Designing a minibinder against the Rotaria RNA polymerase alpha subunit

The target is the RNA polymerase alpha subunit from Rotaria, or possibly one domain of it.

Target sequence: MSNLEKLTLSLRVRGRNSFIDGIYLHNYVLTQMPHLHTFIFNIVTDFVRINQQLKPSSDDIRRTFIEKGYHVDCSVEYNDAKGGRCHVYSLPFNIERIRYITHSFSGGMFMNVRVLHMCDLTHPFEHDLFARISHSFPLLSNLTITNIMPQNENRSQQLVESEEASSIIEYSHLVELSFSYASTHIDYVEQFLCSLNTRLPCLSKLHVEYEHLVTVTKNFTRNTTRMNCAKLKHINFRRKLGIIRSKDFYLYFEES

Starting binder sequence: MERSLIKRVNATEEEADKQVLLQVAETIKEFEAEGKSGLYRFKIISDYFGPEAEATLEFKKKS

Structure prediction before any mutation:
């Protein structure tokens, strides 16, 4: 019998034949913890092989938690890669950090979240998703992006040719932005640093591959990336090798 | 008063969910066996596109 009283759990699993639901958690986890009175969770079951005739809805999954006394939000998605994805999390969502937000994020209001990790292994993040993120996480201060998939070039060309090019996303409180080393496509560096896509008035810390930053800023001379970089105090390159920095580099990242 | 632990799981995709869940359970037992008050944290990292876990724990104090 466990003496565990409080558990905060973020979990992502893949390759299962079923979603993790309230029945599973009760029978195989929670019955072992008779003293647990605070259970805060964020659980993703990804790439689930679902029988074509047995496709649980989000309401089906939500009900299994309600029957066990948990108040949750739940989303279920099926894609053409023969897989199911279920994201379930406890309410009220008191966690200041969320991991595992994917391309399938549909919305909501998360007033307490300060730290977000967006990670998707199978689909790119597009401009519209980042707009939904900015609306859903109004006090977001730290954002990490992990996604190797390039963005759709047709959308970028469409933005140039349409009034939608004036749709600029603002992350009003974002202080720290990280692009996961060797795991994030350069398109996302362009998405966030180009002022035609995104405004970052408070950005002070950036974690980025040097080669990506050089390319996106056009060797630290590009005006449309200058504004989002104007208040940077710290730039962390993921490489250990020494980097010779030019006068353009230092002028681009003015400290006064 | 704060204890942190990182564990790695090296498993095939078919076994990854079971290995991560087992490590979650075992790590909780390991922290409980220490019998100390305080904040306990752990993270479990899969070598491939497999499962990943992060947890914060607080145990009942015996006195």
């Amino acid at each position: 019998m466990s003496n565990l009283e409080k558990l905060t759990l973020s979990l992502r699993v893949r390759g299962r034949n079923s979603f993790i639901d309230g029945i599973y958690l009760h029978n195989y986890v929670l019955t072992q913890m008779p003293h647990l009175h605070t259970f805060i969770f964020n659980i993703v079951t990804d790439f689930v092989r679902i029988n074509q005739q047995l496709k649980p809805s989000s309401d089906d999954i939500r009900r299994t938690f309600i029957e066990k006394g948990y108040h949750v939000d739940c989303s279920v998605e099926y894609n053409d890669a023969k897989g199911g994805r279920c994201h379930v999390y406890s309410l009220p969502f008191n966690i200041e950090r969320i991991r595992y937000i994917t391309h399938s994020f549909s919305g909501g209001m998360f007033m307490n979240v300060r730290v977000l990790h967006m990670c998707d292994l199978t689909h790119p993040f597009e401009h519209d998703l980042f707009a939904r993120i900015s609306h859903s996480f109004p006090l977001l201060s730290n954002l990490t992006i992990t996604n190797i998939m390039p963005q759709n070039e047709n959308r970028s060309q469409q933005l140039v040719e349409s009034e939608e090019a004036s749709s600029i996303i603002e992350y009003s409180h974002l202080v720290e932005l990280s692009f996961s080393y060797a795991s994030t496509h350069i398109d996302y560096v362009e998405q966030f640093l180009c002022s035609l896509n995104t405004r970052l008035p408070c950005l002070s810390k950036l974690h980025v591959e040097y080669e990506h930053l050089v390319t996106v800023t056009k060797n630290f001379t590009r005006n449309t990336t200058r504004m989002n970089c104007a208040k940077l105090k710290h730039i962390n390159f993921r490489r250990k090798l020494g980097i010779i920095r030019s006068k353009d580099f230092y002028l681009y990242f003015e400290e006064s | 008063m704060e204890r942190s632990l990182i564990k790695r799981v090296n498993a095939t995709e078919e076994e990854a969910d079971k290995q991560v869940l087992l490590q979650v359970a075992e790590t909780i037992k390991e922290f409980e066996a220490e019998g100390k008050s305080g904040l306990y944290r752990f993270k479990i990292i899969s070598d491939y596109f497999g499962p990943e876990a992060e947890a914060t724990l607080e145990f009942k104090k015996k006195s």

Every structure and every change in binding described here is computed, and none is measured.

Step 1. Does the binder mutation F49H impair binding to the target? Prediction: No, binding is left about intact. On the binder's third strand, F49 rests against target R14, whereas the smaller, more polar histidine only grazes it. A salt bridge from binder E54 to target R99 also disappears. The tie suggests that neither contact is decisive here. The starting design remains the baseline, the best design so far and the one on which the next mutation is made.

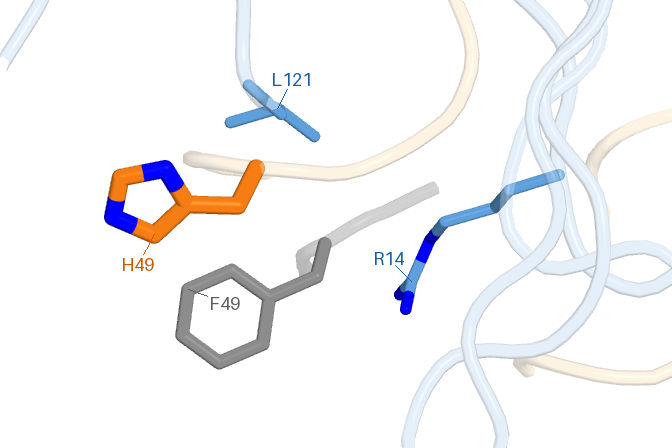
F49H beside target R14 and L121, with the old side chain in gray, the new one in orange and target residues in blue. Only one of the repeated predictions is pictured each time, with dashes for its possible hydrogen bonds; a bond that most other predictions lack is treated as absent in the text.

Step 2. Can the E13R variant out-bind the baseline? Prediction: No, it falls short. E13, in the binder's first helix, just brushes target R14, and the arginine finds no lasting partner. Binder I28 gains a contact with target M33, so lost packing does not explain the decline. A plausible cause is the swap of negative for positive charge near the target's R12, R14 and R16. E13 stays.

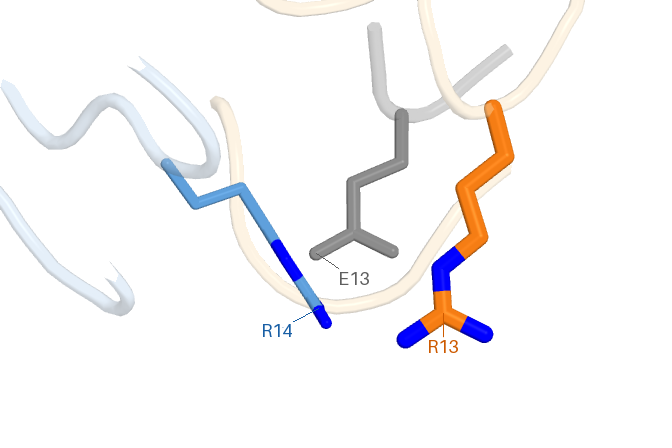
E13R and target R14.

Step 3. Is D17N/A53G a better binder, a worse binder, or equivalent? Prediction: A better binder. In the helix, D17 lies against target V13 and R16, while N17 lies against V13 and R14 and hydrogen-bonds to the R14 backbone. Unlike a charged aspartate, asparagine can donate such a bond. Strand position 53 hardly meets target S10 and L11 as either alanine or glycine. Binder V20, L21 and I28 gain contacts with target L11, L25 and L4, respectively, although binder F49 leaves target R14. A better-seated helix may be the reason, but the two mutations cannot be credited separately. Both enter the baseline.

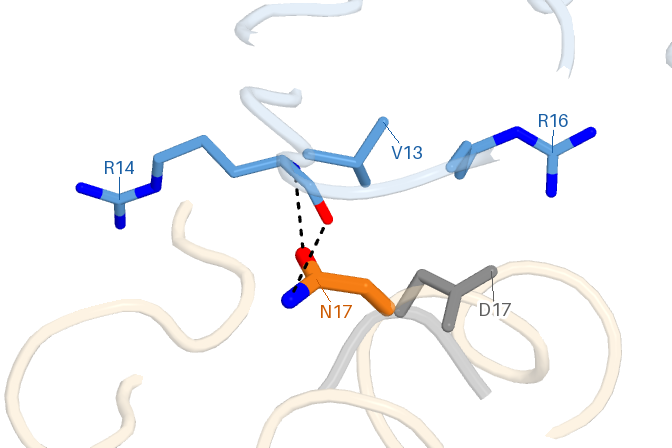
D17N with target V13, R14 and R16.

Step 4. How does G50V affect the thermodynamic favourability of binding? Prediction: It goes down. G50, on the third strand, makes a backbone hydrogen bond to target R14, and valine gives this up for only a faint touch on R12 and R14. Binder N17 also trades target V13 and R14 for hydrogen bonds with target R16, N17 and Y24. Perhaps valine, whose backbone is more restricted than glycine's, sits poorly next to binder P51. The baseline is unchanged.

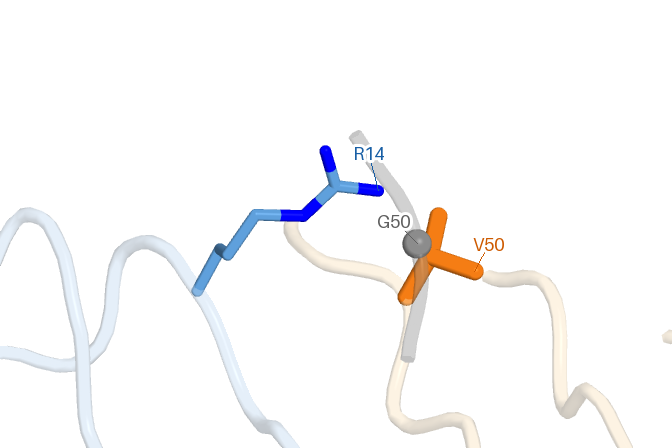
G50V and target R14.

Step 5. Does I44L/K60N impair binding? Prediction: Yes, binding is impaired. Position 44, on the binder's second strand, has little contact with target L11 before or after. In the terminal loop, N60 keeps the lysine's backbone pairing with target N3 and its contact with E5, then adds packing on N3 and a hydrogen bond to E5. Binder F59 loses target N3, but the contacts overall give no clear reason for the decline. Removing a positive charge near the acidic E5 is one possibility, and disturbing the binder's own packing is another. Neither mutation is kept.

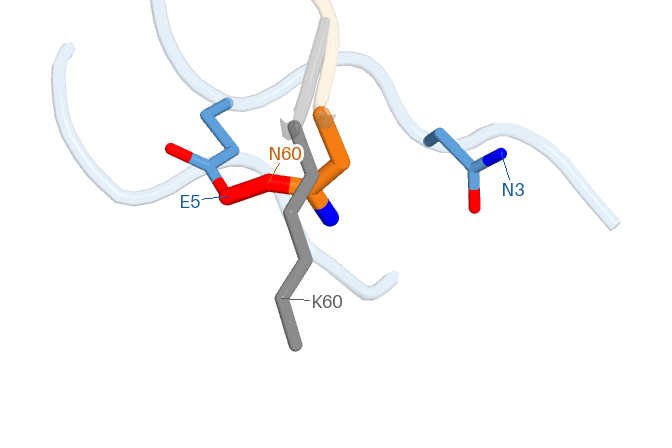
K60N with target N3 and E5.

Step 6. Can N17P/K29Y/E58M out-bind the baseline? Prediction: No, it falls far short. The model no longer places the binder reliably, so only the old contacts can be described. Binder N17 bonds to the backbone of target R14, K29 hydrogen-bonds to target Q32, and E58 pairs with the backbone of target E5 and K6. Proline lacks asparagine's hydrogen-bonding side chain and can disrupt a helix, making it a natural suspect, though any of the three could be responsible. All are discarded.

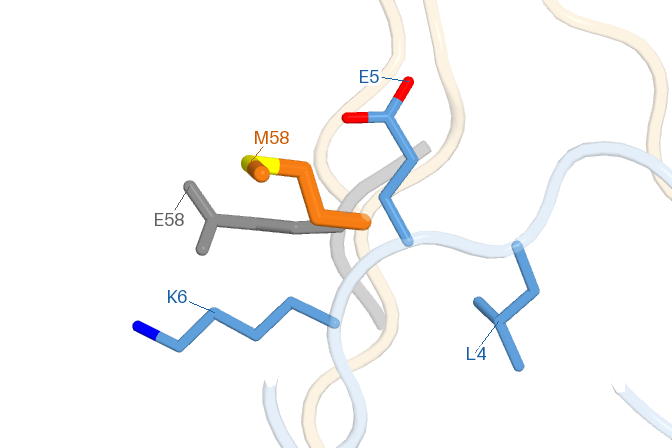
E58M with target L4, E5 and K6.

Step 7. Evaluate K18W/F59L/K62L: better, worse, or equivalent? Prediction: A much worse binder. Once again the binding arrangement is too uncertain to read. In the baseline, the backbone of helix residue K18 hydrogen-bonds to target Y24, strand residue F59 rests on target N3 and L4, and loop residue K62 scarcely reaches N3. A bulky tryptophan might crowd the helix against the target, and two positive charges are also removed, but the causes cannot be separated. The baseline stands.

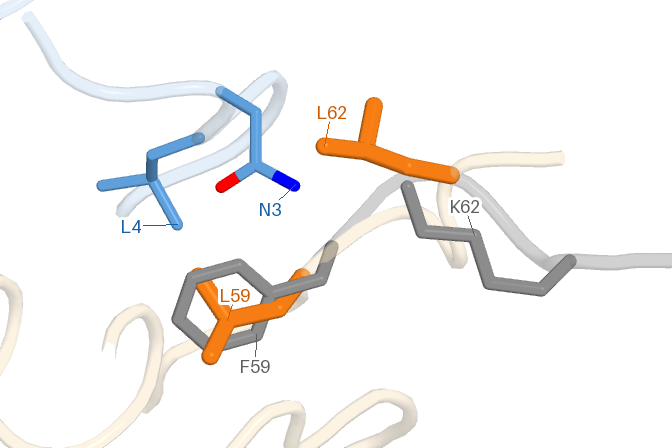
F59L and K62L with target N3 and L4.

Step 8. What does I28L/E32N/E52L do to the favourability of binding? Prediction: It goes down. In the helix, L28 retains target L7 and M33 but loses the isoleucine's contact with L4. N32 still bonds to target S2 but no longer to the N3 backbone. On the strand, L52 preserves backbone pairing with target R12 while removing a negative charge beside that arginine. Elsewhere, some packing is gained and the bond from binder K29 to target Q32 is lost. Poorer hydrophobic fit or poorer charge matching could account for the result. None of the three is retained.

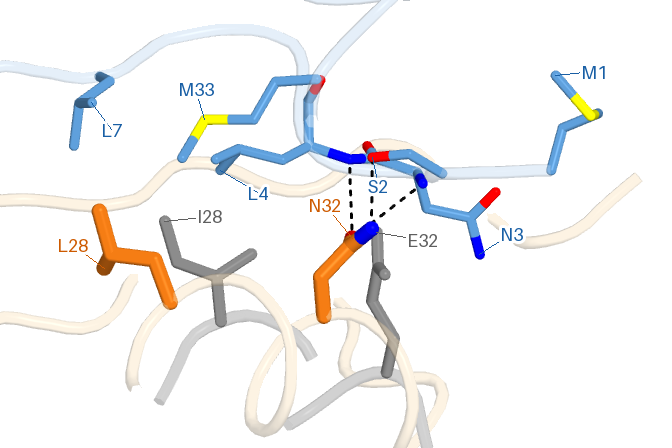
E32N and I28L with target M1, S2, N3, L4, L7 and M33.

Step 9. Does K18R/L22Q/L57I impair binding? Prediction: Yes, severely. Yet each position keeps its partner: binder R18 bonds through its backbone to target Y24, Q22 lies on target Y28, and I57 lies on target L4. The contacts do not account for so large a drop. Polar glutamine may cover the Y28 ring less well than leucine, or branched isoleucine may fit the strand's pocket less well, but these are guesses. The mutations are dropped.

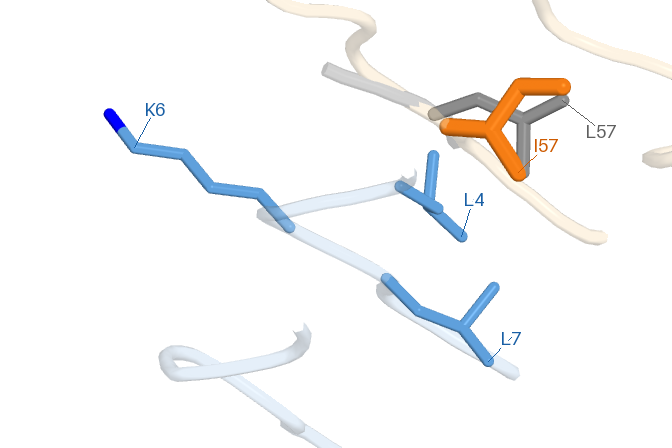
L57I with target L4, K6 and L7.

Step 10. Can G50V/P51V/F59L out-bind the baseline? Prediction: Yes, it can. Binder V50 now pairs backbone to backbone with target R14 and packs against it, and V51 settles onto target V13, which proline only skimmed. L59 keeps the phenylalanine's contacts with target N3 and L4. Binder N17 shifts toward target R16 and N17, and binder V20 gains target V13. Recall that G50V alone is unfavourable in step 4, and that F59L belongs to the poor variant in step 7. Valine suits a strand, so replacing the neighbouring proline may let V50 extend the pairing, although no step isolates P51V. All three join the baseline.

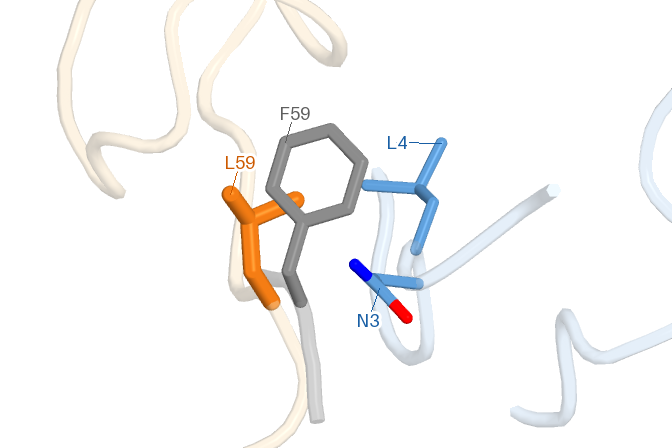
F59L with target N3 and L4.

Step 11. Is R41Y/A55R better, worse, or equivalent? Prediction: Much worse. On the second strand, R41 sits near the like charges of target R97 and R99, and tyrosine replaces this with a hydrogen bond to R97. On the third, A55 only lightly meets target L7, T8 and L9, whereas arginine presses onto L7. Binder E13 gains a salt bridge to target R49, but binder L57 loses target L7, L22 loses target Y28, and E58 loses its backbone pairing with target E5. A long, charged side chain among leucines probably pries the interface apart, though the tyrosine cannot be cleared. Both are rejected.

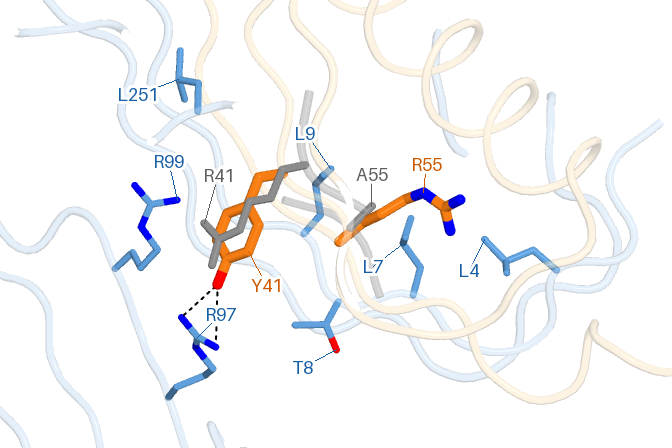
A55R and R41Y with nearby target residues, including L7, T8, L9, R97 and R99.

Step 12. How is the favourability of binding affected by V20D? Prediction: It goes up. Helix residue V20 touches target V13 and R16. Aspartate keeps both contacts and adds a salt bridge to R16, while binder E52 forms another with target R12. This single mutation suggests that the arginine-rich end of the site rewards a well-placed negative charge. D20 becomes part of the baseline.

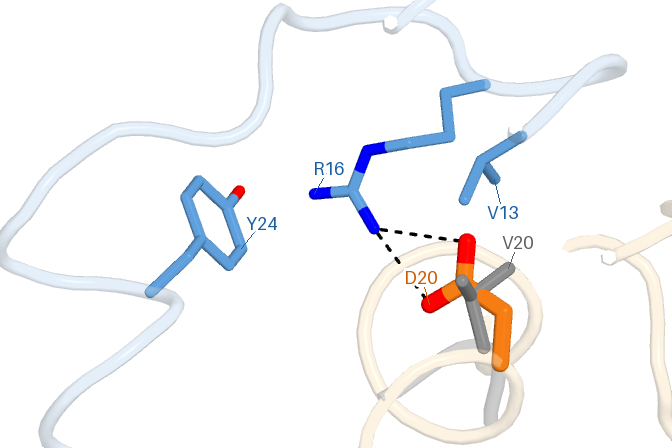
V20D with target V13, R16 and Y24.

Step 13. Does N17D/V50G/V51P, which restores three starting residues, impair binding? Prediction: Yes, binding is impaired. Binder D17 stays engaged with target R16 and N17 and even adds hydrogen bonds to target S18. However, G50 loses the backbone pairing and packing with target R14, and P51 withdraws to a light touch on target V13. The shortened strand pairing is the likelier cause, in keeping with step 10, though the aspartate may contribute. N17, V50 and V51 stay.

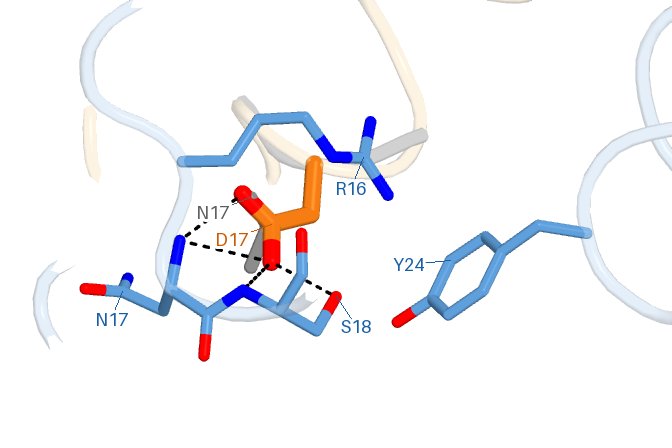
N17D with target R16, N17, S18 and Y24.

Step 14. Can E32A out-bind the baseline? Prediction: No, it roughly ties. Binder E32 hydrogen-bonds to target S2 and the backbone of N3 and L4, whereas alanine merely skims M1 and N3. Small packing gains and losses occur elsewhere. These bonds at the target's chain end seem to be worth little, perhaps because water can replace them. That also makes E32N a less likely culprit in step 8. The baseline keeps E32.

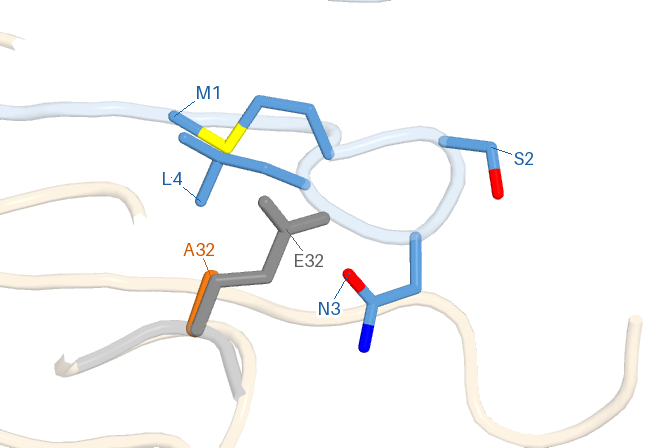
E32A with target M1, S2, N3 and L4.

Step 15. Evaluate L57D: better, worse, or equivalent? Prediction: A worse binder. Strand residue L57 nestles against target L4 and L7, and aspartate reaches only L4. The helix loosens too, as binder A25 and K29 lose packing on target Q32 and binder I28 loses target L9. Placing a charge among leucines probably costs hydration without supplying a partner. L57 is retained.

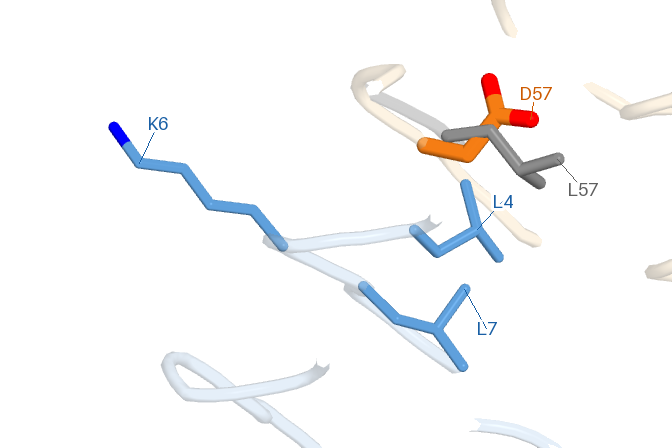
L57D with target L4, K6 and L7.

The best design is the baseline from step 12, carrying D17N/V20D/G50V/P51V/A53G/F59L. It is predicted to bind far better than the starting design, and its interface is modelled with confidence.

Final binder sequence: MERSLIKRVNATEEEANKQDLLQVAETIKEFEAEGKSGLYRFKIISDYFVVEGEATLELKKKS

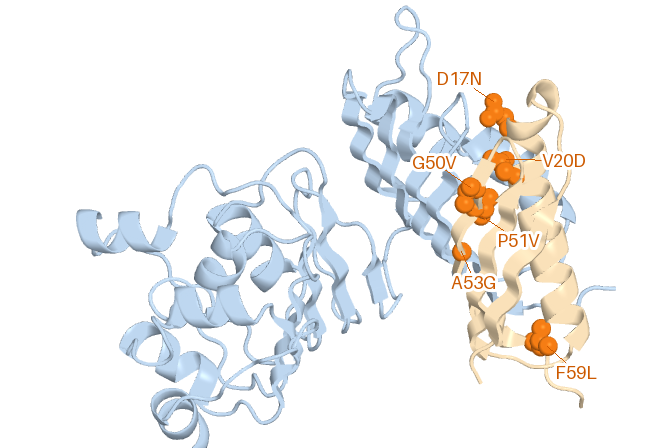
The whole final complex, with the target in pale blue, the binder in pale orange and side chains that differ from the start as orange spheres.

What, then, does this target want? The predictions favor a binder strand that pairs with the target's backbone from N3 to R14, through binder positions 50, 52, 54, 56, 58 and 60. At the R14 end they favor valines at 50 and 51 together over glycine and proline. Alongside, they favor a hydrophobic layer: binder V24, I28, F42, L57 and L59 cover target L4, L7, L9, L11 and M33, while binder L21 and L22 lie on the target helix around Y28.

Around that layer, the predictions favor acidic side chains facing the target's basic ones. Binder D20 against target R16 is the best supported, and the model also pairs binder E52 with target R12 and R14, E54 with R97, and E58 with K6. Asparagine at binder position 17 bonds to the adjoining target loop, while positions 32 and 49 tolerate the substitutions tested alone.

The predictions disfavor arginine at binder position 13, aspartate at 57, and valine at 50 while proline remains at 51. With less certainty, because these come only in combinations, they also argue against proline at 17, replacing K18, and a long, charged side chain at 55.